# Antibody variants against a clostridial DUF3791 domain-containing protein

Target sequence: MTANPVLLQKKYARIVERFSERQKLSLNDALDCFYHSVTYRLISERVSNLHCMSDEYLMEELISEYDGKI

Starting Fv (heavy chain HC, light chain LC, each numbered sequentially): VH: EVQLVESGGSVVQPGRALRLSCAASGIDLDDYMMYWVRQAPGKGLEWLGYIYAKIDLKYYADSVKGRFTISRDNSKNTLYLQMNSLRIEDTAVYYCAKLAEDDDSPSGGMDVWGQGTTVTVSS VL: QSVLTQPRSVSGSPGQSVTISCTGTSSDVRRFEFISWYQQHPGKAPKFMIYDVSKRASGVPDRFSGSKSGNTASLIISGLQAEDEADYYCSSTGPLLRQVFGGGTQLTVL

Predicted starting complex, target first:
């Protein structure tokens, strides 16, 4: 399942939705933040099979990046 | 077979600069996340930073940020560590290492290491 | 900022089992999703032994195993041999694939 583009897009949508809710951002702002993030760039390149990690793991990675804790 | 060979280590005085090299064979460096790691005499391993050239990404440890720069030369398949404003505490063996790739699971570790090159910062 | 704590030294007799622990102090539980172990003999580069907590790297004997419970990862070495005498480092993969190493454990085989 790791290579299916449709399932990966659905995964991204879930991550963005959780990030939006957690950070109290509009969906548009959360979407913009995610697709410009280093977190997204690493997932999309499948570095260290990051695309296989849970939605929660990757959403927390995005939060860490957003908060400047990286 | 993937091989990494570091070079350029020497004895230098504090405040000076030094450039280390890591020549790769068996892989194209631009396709892999490449790490620099050092080990001071009698001490543990310390991560220094990485480059992932495919998406032009670099990160540095706080201990070296602003003084060290990672770069590469695609034509020579060689990674560089430029070390400026060297301090006595930068004395160490310096390794380059490649992030492991595993088709079926997250790896997160460094599967190929060079033999190391020794830097001594001494007055 | 994660800190990984390992015992400074561990010892065991040939044929026995030892456990080397690696304990995180970070509240970020992601630090233990990517745990690796390295073996280092004197004067040599580190050797990749265990990744993803419990998977053996190519060529590593099955007497080396890894596990995790809570914030503690363990390297278990059964059937100790003299050649196992070395330093052992754990590492965790932090945010954006940055790396943190434990302080290292010197294993002595008596």

All structures and binding changes were predicted by a computational model rather than measured.

## 1. LC position 34

The variant carried leucine in place of LC Phe34, which packed against target Met53. It was predicted to bind more tightly and became the running best. Leucine kept that contact, HC Ser107 gained hydrogen bonds to target Ser48, and LC Arg30 shifted its contacts. The smaller hydrophobic side chain may have let neighboring loops settle.

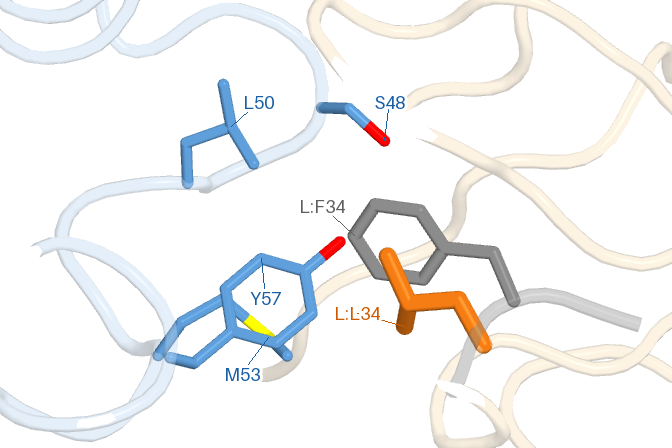
Leucine (orange) in place of LC Phe34 (gray), with target Ser48, Leu50, Met53 and Tyr57 (blue). Here and below, any dashes link polar atoms that lie close in one sampled model; the description keeps to bonds found in a majority of the models.

## 2. HC 32, 54; LC 93, 97

Asparagine replaced HC Tyr32 (no steady contact), glycine HC Lys54 (salt-bridged to target Glu45), arginine LC Thr93 (grazing target Tyr57), and methionine LC Leu97 (against target Val47, Ser48 and Leu50). Predicted engagement was impaired. Arginine hydrogen-bonded to target Ser48, but HC Ser107 lost bonds there and the Glu45 salt bridge vanished, both plausible costs.

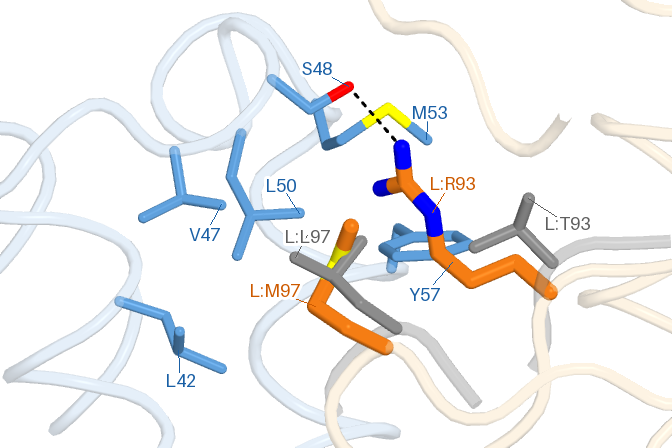
LC Met97 and Arg93 with target Val47, Ser48 and Leu50.

## 3. HC position 104

Leucine replaced HC Asp104, which only brushed target Asn49. Computed binding stayed level, and the running best was retained. Leucine made equally little contact, suggesting that charge mattered little at this peripheral position.

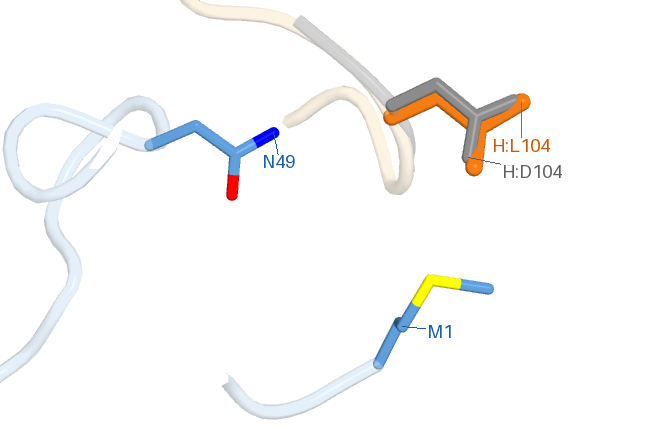
Leucine replacing HC Asp104, with target Met1 and Asn49.

## 4. HC 52, 105, 106; LC 34

Methionine replaced HC Tyr52 (against target Glu45 and Val47), tyrosine HC Ser105 (backbone-bonded to target Asn49), alanine HC Pro106 (against target Cys52 and Met53), and asparagine LC Leu34 (also against Met53). The modelled grip was greatly loosened. No reliable pose emerged, perhaps because three packing residues changed together.

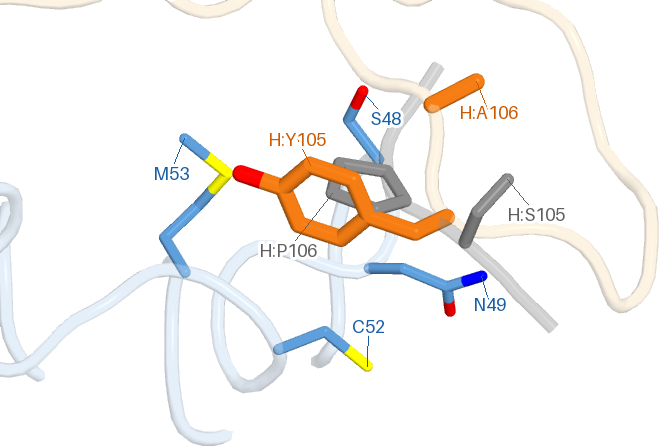
HC Tyr105 and Ala106 overlaid on the earlier pose, with target Asn49, Cys52 and Met53.

## 5. HC 29, 103, 107; LC 33

Isoleucine replaced HC Leu29 (no steady contact), glutamate HC Asp103 (grazing target Asn49), threonine HC Ser107 (hydrogen-bonded to target Ser48), and glutamine LC Glu33 (against target Tyr57). Predicted affinity rose, and all four were carried forward. Threonine kept the Ser48 bonds and added one involving backbone, while glutamine also reached target Met53. Shedding a negative charge near an acidic target helix may have helped, though no substitution was tested alone.

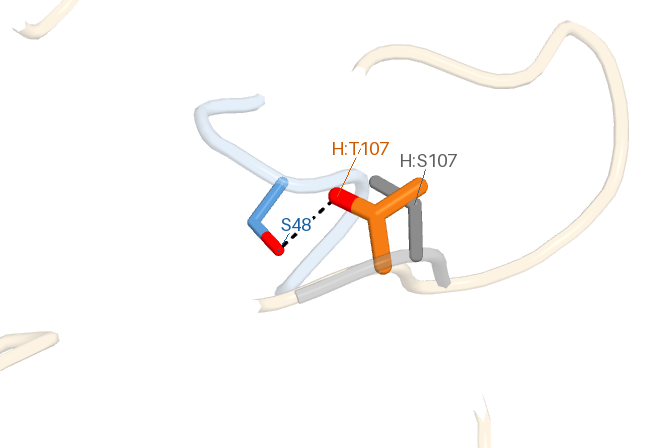
Threonine replacing HC Ser107, with target Ser48.

## 6. HC 33, 52; LC 30, 96

Phenylalanine replaced HC Met33 (grazing target Leu42 and Val47), asparagine HC Tyr52 (against target Glu45 and Val47), histidine LC Arg30 (salt-bridged to target Glu56 and Glu60), and methionine LC Leu96 (against target Val38, Leu42 and Glu65). The variant was predicted to bind far more loosely. Its placement was uncertain; disturbed packing and the loss of a positive charge were both possible causes.

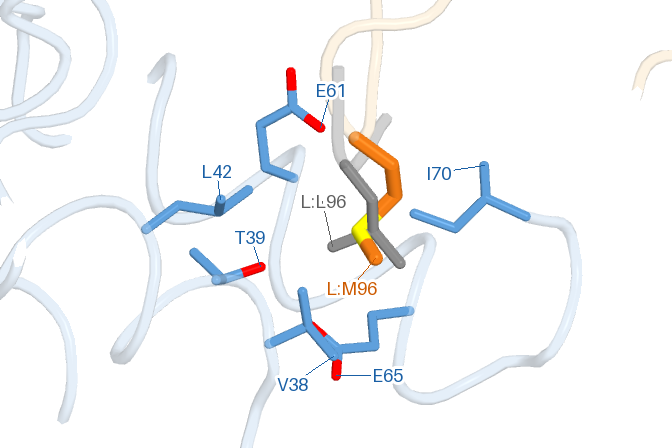
Methionine replacing LC Leu96, with target Val38, Leu42 and Glu65.

## 7. HC 52; LC 96

Aspartate replaced HC Tyr52 and glutamate replaced LC Leu96, which packed against target Val47 and Leu42, respectively. Expected engagement was severely impaired. The model found no dependable pose. Carboxylates probably suited neither site, since both combined hydrophobic surface with target glutamates.

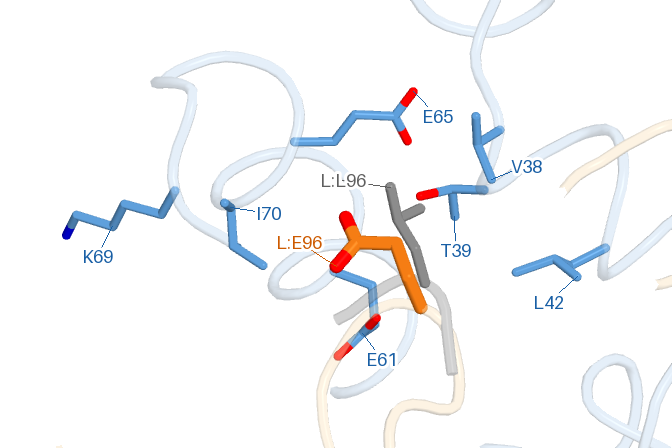
Glutamate replacing LC Leu96, with target Val38, Leu42, Glu61 and Glu65.

## 8. HC 102, 103, 107; LC 32

Serine replaced HC Asp102 (backbone-bonded to target Asn49), aspartate HC Glu103 (grazing target Met1 and Asn49), valine HC Thr107 (hydrogen-bonded to target Ser48), and methionine LC Phe32 (no steady contact). Computed binding fell. Backbone bonds survived, but valine, lacking a hydroxyl, lost the side-chain bond to Ser48, a likely contributor. LC Gln33 also lost touch with target Met53.

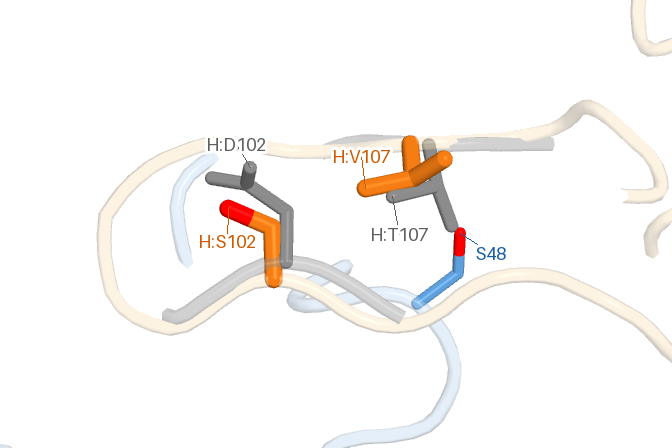
HC Val107 and Ser102 with target Ser48.

## 9. HC 104; LC 96

Alanine replaced HC Asp104 (grazing target Asn49), and proline replaced LC Leu96, which packed against target Val38, Leu42 and Glu65 and backbone-bonded to Glu61. The predicted grip was much loosened. Proline touched target Val38 and Ile70 but lost Leu42 and, having no amide hydrogen, the Glu61 bond. Because HC position 104 had tolerated leucine, proline was the likelier cause.

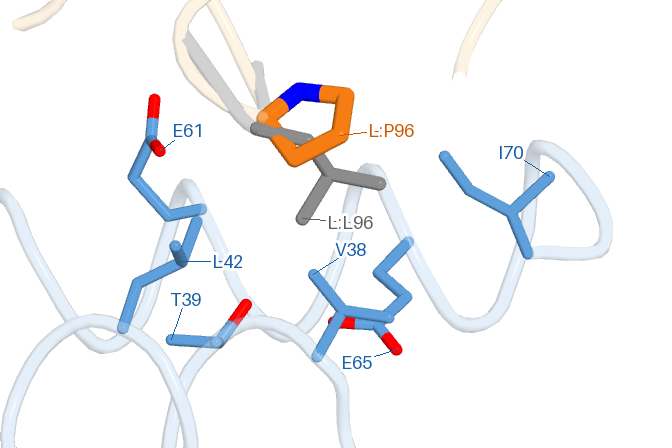
Proline replacing LC Leu96, with target Val38, Leu42, Glu61 and Ile70.

## 10. HC 57, 59, 102; LC 96

Valine replaced HC Leu57 (against target Val38 and Leu42), phenylalanine HC Tyr59 (grazing Val38), glutamine HC Asp102 (backbone-bonded to target Asn49), and tyrosine LC Leu96 (also against Val38 and Leu42). Modelled affinity fell sharply. Valine lost Leu42, yet phenylalanine reached target Ile70, and tyrosine packed more widely and hydrogen-bonded to target Glu65. The contacts did not explain so large a drop.

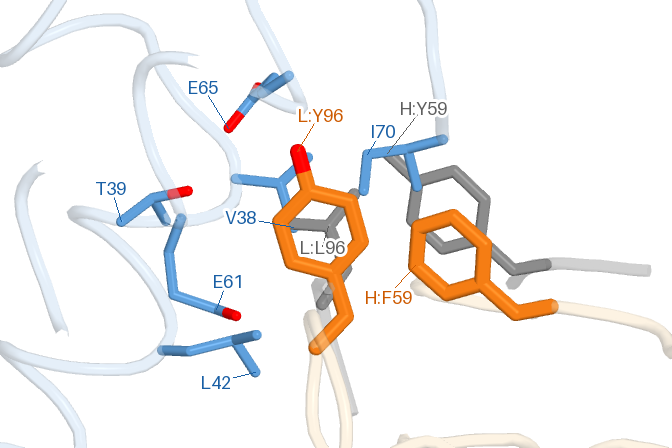
LC Tyr96 and HC Phe59 with target Val38, Leu42, Glu65 and Ile70.

## 11. HC 104, 107

Glutamate replaced HC Asp104 (grazing target Asn49), and valine replaced HC Thr107 (hydrogen-bonded to target Ser48). The variant was predicted to bind more loosely. Glutamate remained peripheral, while valine again forfeited the side-chain bond. Valine resembles threonine in shape, so this repeat pointed to the hydroxyl.

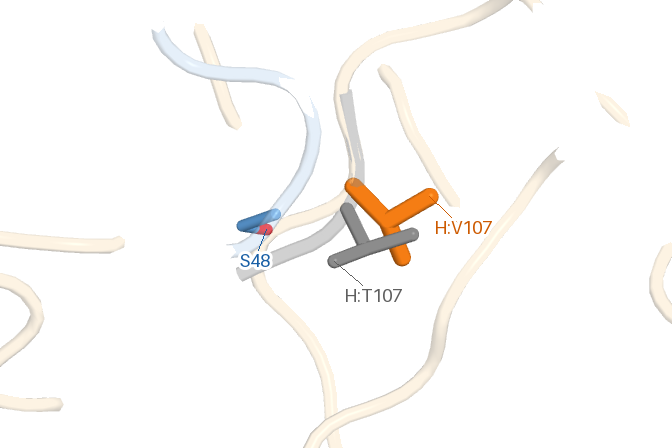
Valine replacing HC Thr107, with target Ser48.

## 12. HC 102; LC 93

Serine replaced HC Asp102 (backbone-bonded to target Asn49), and alanine replaced LC Thr93 (grazing target Tyr57). Expected engagement was enhanced, and this variant became the running best. Both positions kept their contacts, while LC Arg30 gained packing against target Glu60 and LC Leu96 against target Thr39. Smaller side chains may have eased the fit, but their contributions could not be separated.

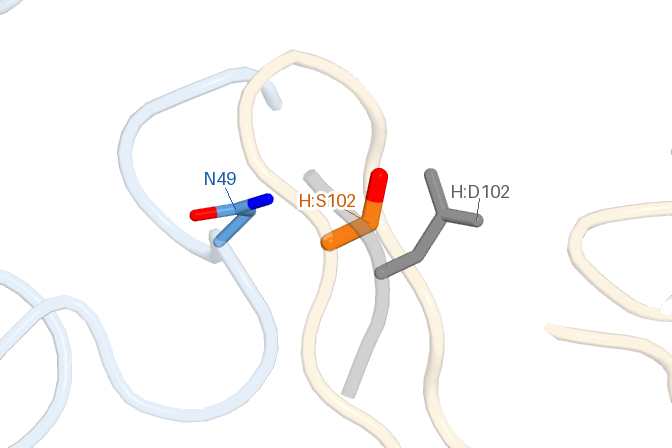
Serine replacing HC Asp102, with target Asn49.

## 13. HC 52, 59; LC 96, 97

Lysine replaced HC Tyr52 (against target Glu45 and Val47), arginine HC Tyr59 (against target Ile70), tyrosine LC Leu96 (against target Val38, Thr39, Leu42 and Ile70), and proline LC Leu97 (against target Val47, Ser48 and Leu50). Computed binding fell steeply. No trustworthy pose remained, probably because much of the hydrophobic interface was altered at once.

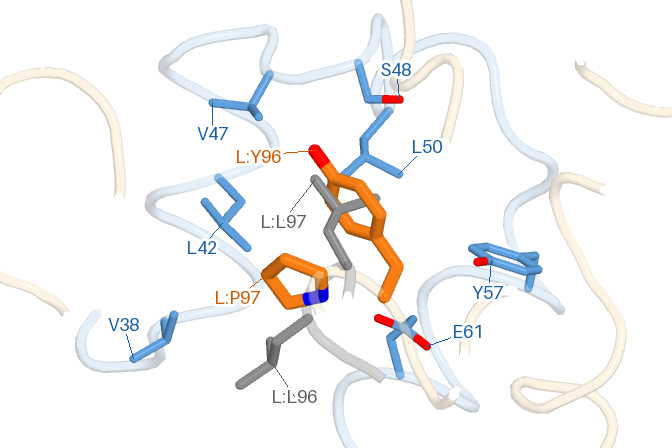
LC Tyr96 and Pro97 overlaid on the earlier pose, with target Val38, Leu42, Val47 and Leu50.

## 14. HC 59, 99, 102; LC 31

Tryptophan replaced HC Tyr59 (against target Ile70), alanine HC Leu99 (against target Ser48), tyrosine HC Ser102 (backbone-bonded to target Asn49), and aspartate LC Arg31 (against target Glu60, hydrogen-bonded to Ser64). The modelled grip was greatly loosened. Tryptophan and tyrosine preserved their contacts, but alanine hardly reached Ser48, and HC Thr107 and Gly108 lost bonds to it. Aspartate disengaged, possibly repelled by the acidic helix.

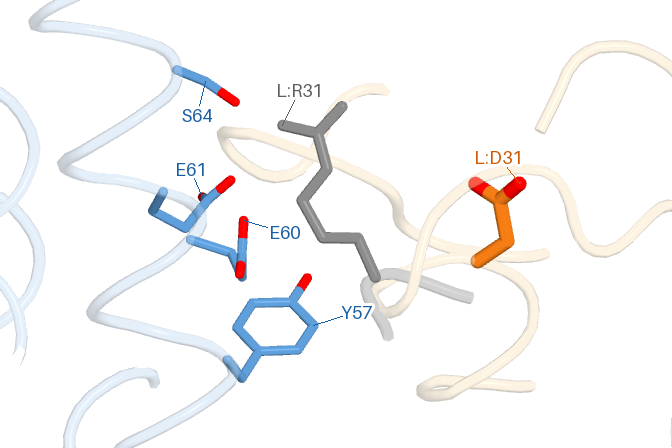
Aspartate replacing LC Arg31, with target Glu60, Glu61 and Ser64.

## 15. HC 59, 105, 107; LC 31

Glutamate replaced HC Tyr59 (against target Ile70), threonine HC Ser105 (backbone-bonded to target Asn49), aspartate HC Thr107 (hydrogen-bonded to target Ser48), and methionine LC Arg31 (contacting target Glu60 and Ser64). Predicted affinity fell markedly. Threonine kept its bond, but glutamate and methionine made no steady contact, and aspartate held Ser48 only through bonds involving backbone. These losses probably compounded.

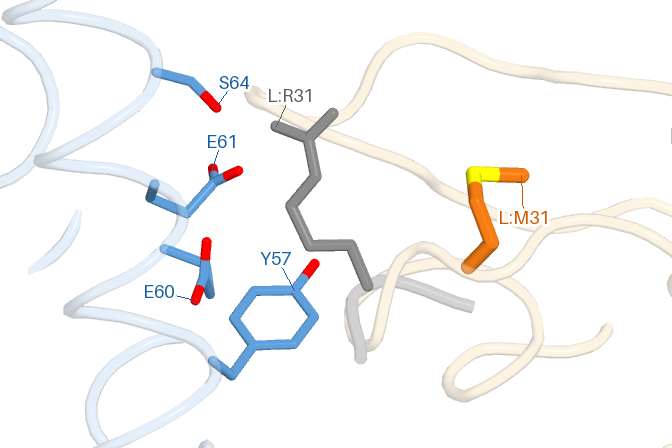
Methionine replacing LC Arg31, with target Glu60, Glu61 and Ser64.

## What the predictions favored

Variant 12 was the overall best, with a confidently modelled interface and far better predicted binding than the start. It combined HC Ile29, Ser102, Glu103 and Thr107 with LC Gln33, Leu34 and Ala93.

Final sequence: VH: EVQLVESGGSVVQPGRALRLSCAASGIDIDDYMMYWVRQAPGKGLEWLGYIYAKIDLKYYADSVKGRFTISRDNSKNTLYLQMNSLRIEDTAVYYCAKLAESEDSPTGGMDVWGQGTTVTVSS VL: QSVLTQPRSVSGSPGQSVTISCTGTSSDVRRFQLISWYQQHPGKAPKFMIYDVSKRASGVPDRFSGSKSGNTASLIISGLQAEDEADYYCSSAGPLLRQVFGGGTQLTVL

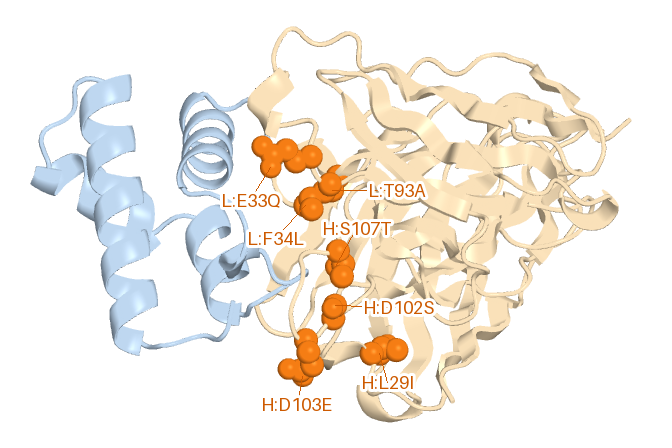
The final complex, with the target pale blue, the binder pale orange and substituted side chains as orange spheres.

The predictions favored hydrophobic cover for target Val38, Leu42, Val47, Leu50 and Ile70, supplied by LC Leu96 and Leu97 and HC Tyr52, Leu57 and Tyr59. Every variant replacing HC Tyr52 or LC Leu96 fared far worse, although always alongside other substitutions. At target Met53, leucine was preferred to phenylalanine at LC 34, with HC Pro106 packing on the same residue.

The target's Ser48–Asn49 loop appeared to want backbone hydrogen bonds and a small hydroxyl side chain at HC 107. Its acidic residues suited positive partners: HC Lys54 at Glu45, and LC Arg30 and Arg31 near Glu60. The results argued against carboxylates at the hydrophobic sites, proline at LC 96, valine at HC 107, and removal of those positive charges.